# Side-chain replacements in a minibinder against a Coemansia anticodon-binding domain

Water-exposed protein surfaces pose a double problem: a binder must cover their greasy side chains while giving any polar group it buries a new partner. The site considered here mixes aromatic and aliphatic residues with charged loops. It belongs to an anticodon-binding domain-containing protein from Coemansia sp. RSA 1591, and the binder has 89 residues. All structures and binding changes are computed, and none is measured experimentally.

Target: MGCYGIGVSRVLQAAAECSSSSRGLRWPVSIAPYLATLVPLNGNMEHATSVFATLSNICVDNVRVFADNVIVDDRSYLSPGFKLNDAQLLGIPITVVLGQKFKQSGHVEVQLRVPRLELGTCVAGVEVQGDGYEYKAFVHVDRLAEFLVGALEGQF

Starting binder: QNIYSFDVSKIKSPSELNEKLDELLKYAEEILDYLEQGKIDIAEKKLKKLAKEFIKLMFSKLGKKEYKEKKNEITLLIKIIYLYLIENQ

This is the structural model for those sequences.
Amino acid sequence: MGCYGIGVSRVLQAAAECSSSSRGLRWPVSIAPYLATLVPLNGNMEHATSVFATLSNICVDNVRVFADNVIVDDRSYLSPGFKLNDAQLLGIPITVVLGQKFKQSGHVEVQLRVPRLELGTCVAGVEVQGDGYEYKAFVHVDRLAEFLVGALEGQF
Amino acid sequence: QNIYSFDVSKIKSPSELNEKLDELLKYAEEILDYLEQGKIDIAEKKLKKLAKEFIKLMFSKLGKKEYKEKKNEITLLIKIIYLYLIENQ
């Protein structure tokens, strides 16, 4: 299919916007190809299955909203930075990281990049990232489902 | 249509990976055609499928370093289609 004609200018405008922006995609929850990526780091791969199940079994109004919407980034040959950058560039709304705090105390790092998401002061430990478009929190794995349902209320 | 189904266990070689990347590029071009026809709802569903299959491929161990240019091109096409869709909400 050629890009000539009326549709060409709209495609070229979108391409110019993509080329001029270093920011990754930010999928709305309703159309995201995956809602969450699970990133096990530094020997935490053995725990990924349990956390994957926790995420996959989250229910909102009797619907398993995360079913078939979680992917594990098990590319063990990549550094943590590459895995996290890929998740950011692909615009997956939620990244769950099993890092050092998971080993120490059972806390996962949760990154949220949902468009127009505003978390009030009601969620302790939530940190706005430097560009103002992402949130970061450390959440005990036993509270992960509750946290995500609360933080993303109205997005499902 | 399952013609774009991805199954990591079936990809055995770099040439099979290259073939799958070409299939995704063609699928992305078809989505642009639907957008030119004004079929926004169809394009949105197909974009979700394209992105899902592409992410599976990127996260596969077979997709390690090969075909970086094709991967970048598919990423760009996904971004173009995405931006077009949000502007026509």

Every replacement is in the binder. Each mutant is built on and compared with the reference, the best design so far, which is initially the starting binder.

## Methionine 58 to tyrosine

Computed binding is essentially unchanged, and methionine stays. Met58, in the binder's second helix, lies against target Leu90 and hydrogen-bonds through its backbone to target Arg75. Tyrosine keeps the first contact but trades the second for packing and a hydrogen bond with target Asp86, apparently an even exchange.

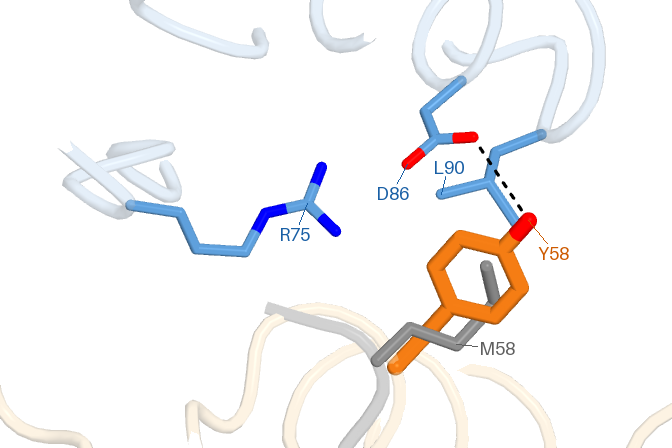
Methionine 58 to tyrosine (old side chain gray, new orange) beside target Arg75, Asp86 and Leu90 (blue). Throughout, dashed lines are the polar contacts of just the one model drawn; the text follows the consensus of the predictions, so the two can differ.

## Glutamate 36 to asparagine

This mutant is predicted to bind about as well as the reference and is set aside. The pose shifts, but this first-helix position remains peripheral: glutamate grazes target Met1, Gly2 and Cys3, while asparagine grazes target Ile6 and Gly7.

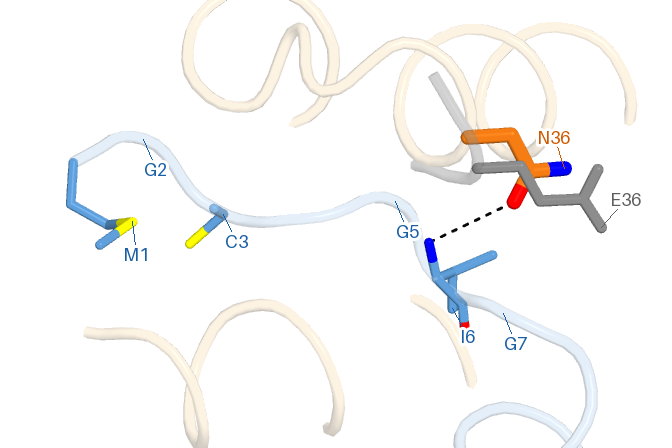
Glutamate 36 to asparagine near target Met1, Cys3, Ile6 and Gly7.

## Glutamate 36 to valine, alanine 51 to asparagine, asparagine 88 to histidine

Computed binding goes down sharply, so none is kept. The binder takes a different pose, with no lasting contact from its positions 36 or 88. Its Ala51 sits against target Trp27 and Pro33, whereas asparagine hydrogen-bonds to target Ser30. A larger, polar group may fit poorly between those rings, although its effect is not isolated.

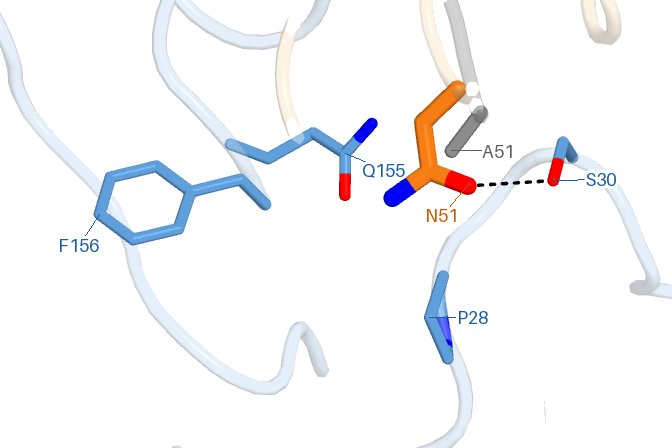
Alanine 51 to asparagine near target Pro28 and Ser30, with the old binder laid onto the new pose.

## Alanine 28 to serine, glutamate 44 to isoleucine, phenylalanine 59 to leucine

Predicted binding holds level, and the reference stands. Binder position 28 is off the interface, and either residue at 44 touches target Ile31. Leucine at 59 retains target Ile71 and Leu90 but gives up the ring's reach to Thr37, Asp73 and Arg75. Binder Ile55 gains contact with target Ile71, perhaps compensating.

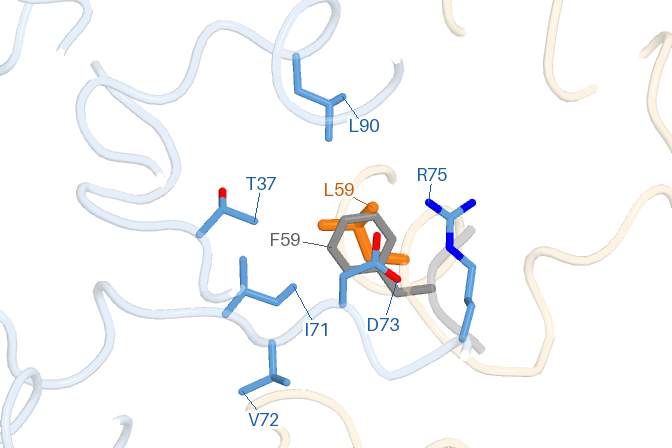
Phenylalanine 59 to leucine among target Thr37, Ile71, Asp73, Arg75 and Leu90.

## Lysine 52 to arginine, tyrosine 82 to leucine

Computed binding goes up, and this mutant becomes the reference. Arginine preserves lysine's hydrogen bonds to the backbone of target Pro33 and Asp68, adding a salt bridge with Asp68 and a hydrogen bond to Asn69. Its broad guanidinium group can serve several acceptors at once.

In the third helix, binder Tyr82 touches target Leu25, Trp27 and Pro28 and bonds to the Arg26 backbone; leucine instead rests on Trp27 and Ile31. The pose also shifts, and this comparison cannot divide the credit.

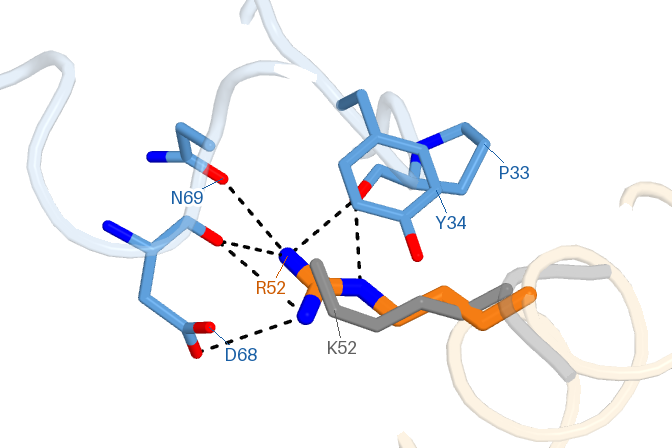
Lysine 52 to arginine beside target Pro33, Tyr34, Asp68 and Asn69.

## Arginine 52 to tyrosine

The mutant is predicted to bind worse, so arginine stays. Tyrosine still leans on target Tyr34 but loses the salt bridge and arginine's hydrogen bonds. Packing alone seems insufficient beside this acidic loop.

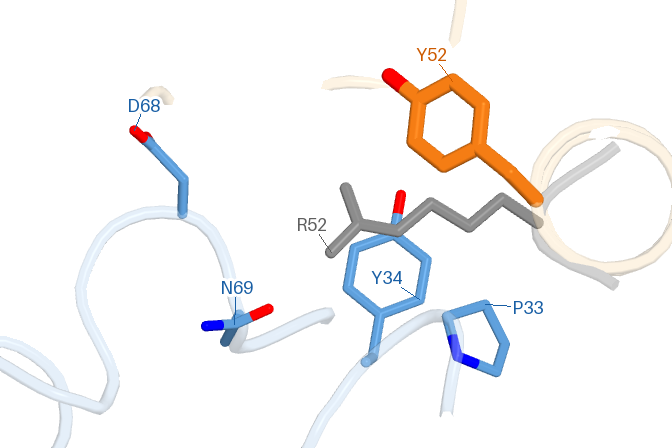
Arginine 52 to tyrosine beside target Pro33, Tyr34, Asp68 and Asn69.

## Tyrosine 4 to arginine, arginine 52 to tryptophan, isoleucine 80 to leucine

Computed binding goes down, and the set is dropped. Binder Tyr4 contacts target Tyr34, Asp68 and Ile71; arginine there retains only a backbone pairing with target Val72. Tryptophan at 52 merely brushes target Tyr34. As the pose shifts, binder residue 80 moves from target Leu12 and Ala15 to Gln13, Ala14 and Glu17. Losing the bonds to target Asp68 is a plausible cause.

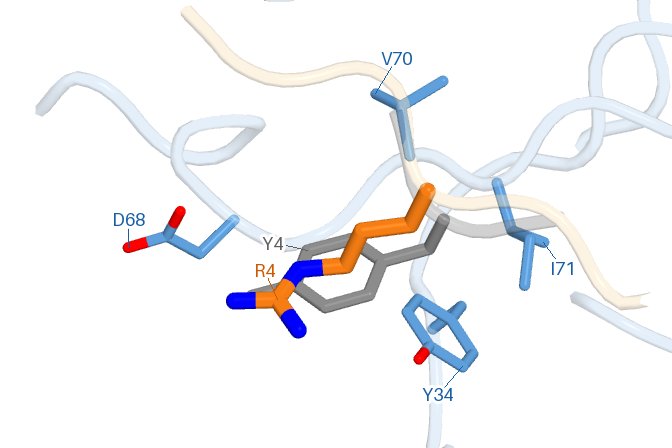
Tyrosine 4 to arginine beside target Tyr34, Asp68, Val70 and Ile71.

## Glutamate 29 to lysine, arginine 52 to lysine

Predicted binding falls, leaving the reference in place. Binder position 29 makes no steady contact in either form. Lysine at 52 lies along target Pro33 and Tyr34 without arginine's hydrogen bonds or salt bridge, suggesting that the shape of the charged group matters as well as its sign.

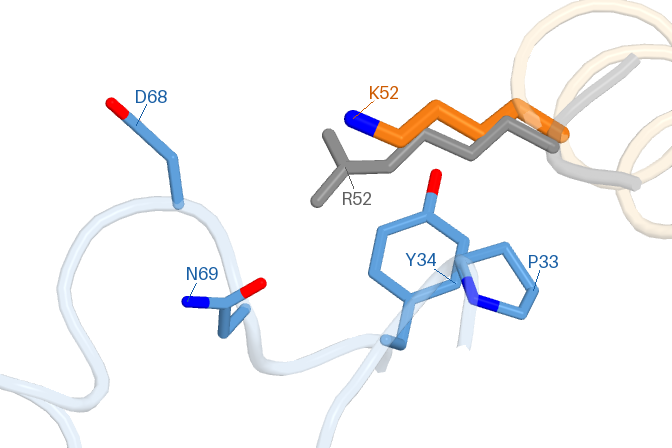
Arginine 52 to lysine beside target Pro33, Tyr34, Asp68 and Asn69.

## Methionine 58 to isoleucine

This mutant is predicted to bind better and becomes the reference. Methionine by now only skims target Leu89 and Leu90. Isoleucine settles against target Asp86 and Leu90 and restores the backbone hydrogen bond to Arg75, while binder Ile55 reaches target Ile92. A compact, branched side chain may seat the helix more snugly, though binder Ile3 and Phe6 lose contacts.

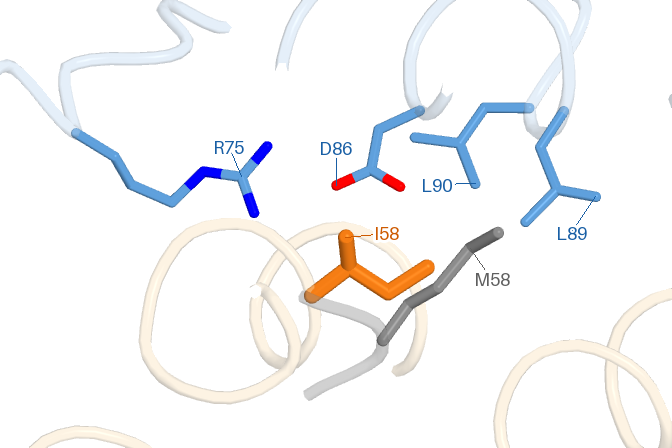
Methionine 58 to isoleucine among target Arg75, Asp86, Leu89 and Leu90.

## Arginine 52 to tyrosine, isoleucine 58 to alanine, leucine 82 to valine

Computed binding goes down steeply, and all are discarded. Tyrosine again forfeits the polar bonds to target Pro33 and Asp68, and alanine makes no lasting contact. Valine keeps target Trp27 but exchanges Ile31 for Pro28 in a shifted pose. The tyrosine, unfavorable alone, probably explains part of the loss.

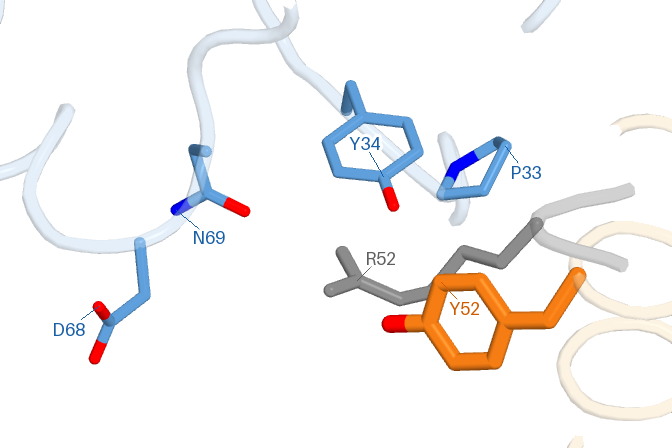
Arginine 52 to tyrosine beside target Pro33, Tyr34, Asp68 and Asn69.

## Leucine 32 to isoleucine, phenylalanine 54 to tyrosine

No clear change in computed binding follows, and neither is retained. Binder position 32 stays off the interface. Either ring at 54 rests on target Leu90, and the added hydroxyl finds no target partner.

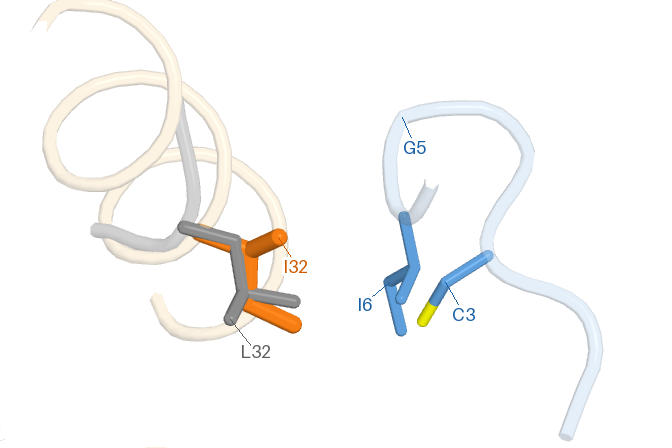
Leucine 32 to isoleucine near target Cys3, Gly5 and Ile6, with the old binder laid onto the new pose.

## Lysine 48 to glutamate, threonine 75 to glutamine, isoleucine 78 to lysine

The mutant is predicted to bind far worse and is dropped. Binder Lys48 lies on target Pro33, which glutamate hardly reaches. Binder Thr75 and Ile78 together cover target Leu25, Trp27 and Leu89; their replacements leave only a glancing contact with Leu89. The pose shifts, and binder Leu47 also leaves target Trp27. Long polar side chains probably suit this greasy patch poorly, but no single replacement can be blamed.

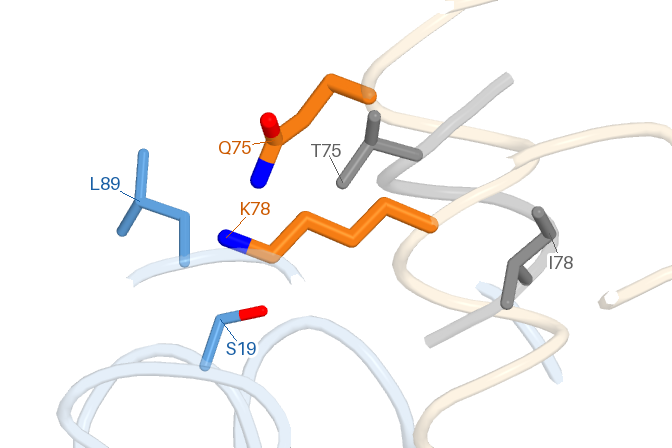
Isoleucine 78 to lysine and threonine 75 to glutamine near target Ser19 and Leu89, with the old binder laid onto the new pose.

## Glutamate 36 to alanine, isoleucine 80 to valine

Computed binding stays about the same, as does the reference. Alanine only brushes target Tyr4 and Val8, much as glutamate brushes Gly7. Valine rests on target Ala15, which isoleucine grazes. Both positions appear marginal.

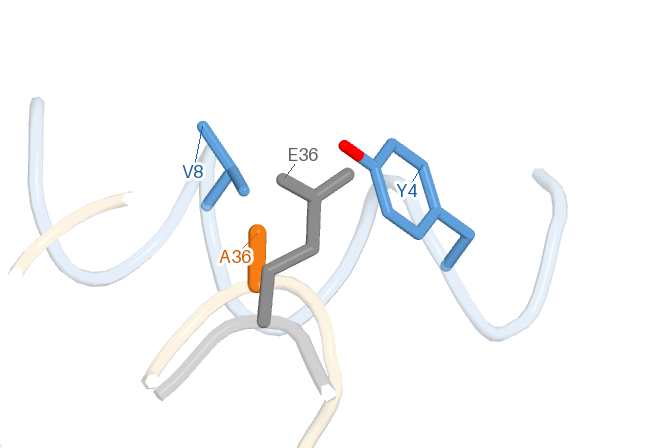
Glutamate 36 to alanine near target Tyr4 and Val8, with the old binder laid onto the new pose.

## Leucine 77 to valine

Predicted binding is unmoved, so leucine remains. Neither side chain touches the target consistently, and a new contact between binder Tyr84 and target Val11 brings no evident benefit.

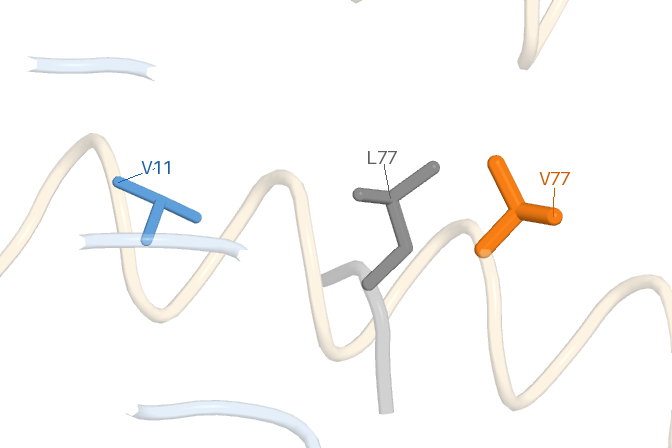
Leucine 77 to valine near target Val11.

## Threonine 75 to isoleucine

The mutant matches the reference in computed binding and is not adopted. Both branched side chains touch target Leu25 and Leu89, so added hydrophobicity alone seems to gain little.

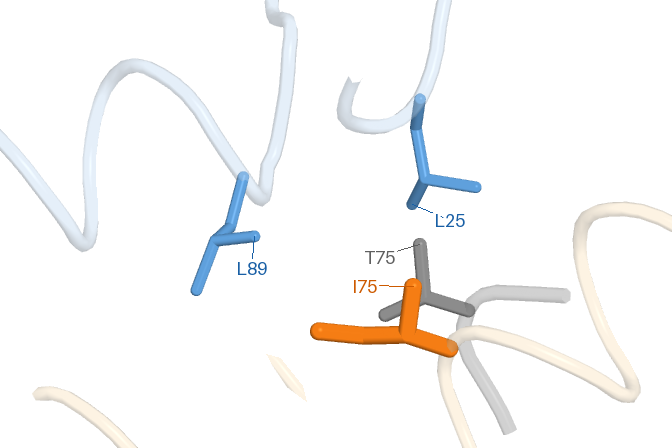
Threonine 75 to isoleucine beside target Leu25 and Leu89.

## Leucine 57 to isoleucine, threonine 75 to tyrosine, leucine 83 to aspartate

Computed binding goes up, and all three are kept. Tyrosine maintains contact with target Leu25 and Leu89 and adds a hydrogen bond to the Leu89 backbone. Binder positions 57 and 83 have no steady contact before or after, making tyrosine the likeliest contributor, though it is not tested alone. The pose also shifts: binder Lys61 meets target Tyr77, while binder Lys71 loses its salt bridge to target Asp86.

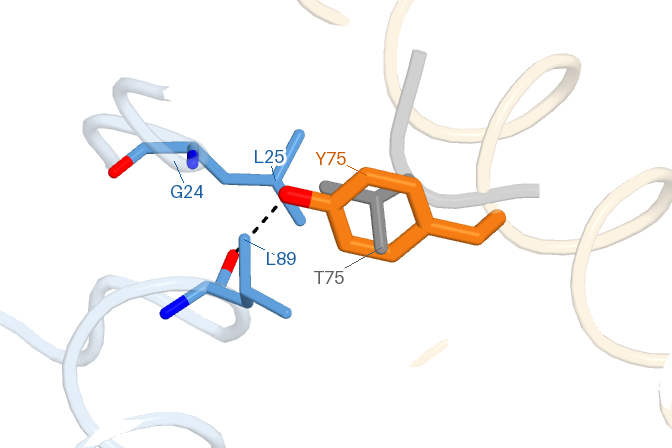
Threonine 75 to tyrosine beside target Gly24, Leu25 and Leu89.

## The final design and what the target favors

This last mutant is the best overall, with a confidently modelled interface, and is predicted to bind far better than the start. It carries Arg52, Ile57, Ile58, Tyr75, Leu82 and Asp83.

Final binder: QNIYSFDVSKIKSPSELNEKLDELLKYAEEILDYLEQGKIDIAEKKLKKLAREFIKIIFSKLGKKEYKEKKNEIYLLIKIILDYLIENQ

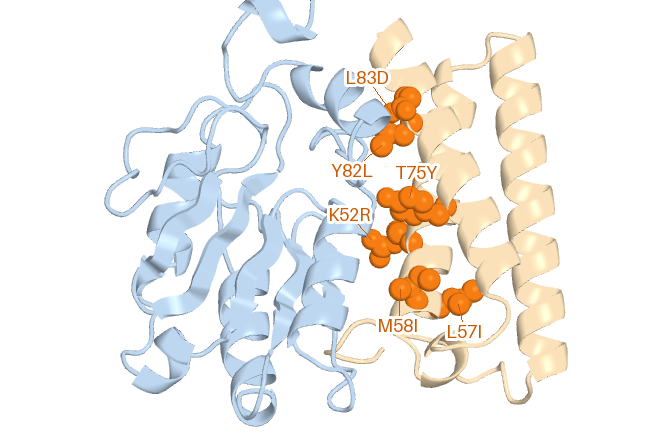
The final complex, with the target pale blue, the binder pale orange and side chains differing from the start as orange spheres.

The predictions favor arginine at binder position 52, bonding to target Asp68 and the Pro33 backbone. Around it they favor a nonpolar face: binder Leu47, a small Ala51, Ile78 and Leu82 against target Trp27, and binder Ile55 and Phe59 against target Ile71 and Leu90. Isoleucine is preferred to methionine at binder position 58, although only its backbone bond to target Arg75 persists in the final model. Position 75 appears to suit a side chain that both covers the target's leucines and reaches their backbone, as tyrosine does.

The predictions argue against aromatics or lysine at binder position 52 and, less directly, against alanine at 58, glutamate at 48 and long polar side chains at 51, 75 and 78. Modest changes at peripheral binder positions such as 32, 36 and 77 are expected to achieve little.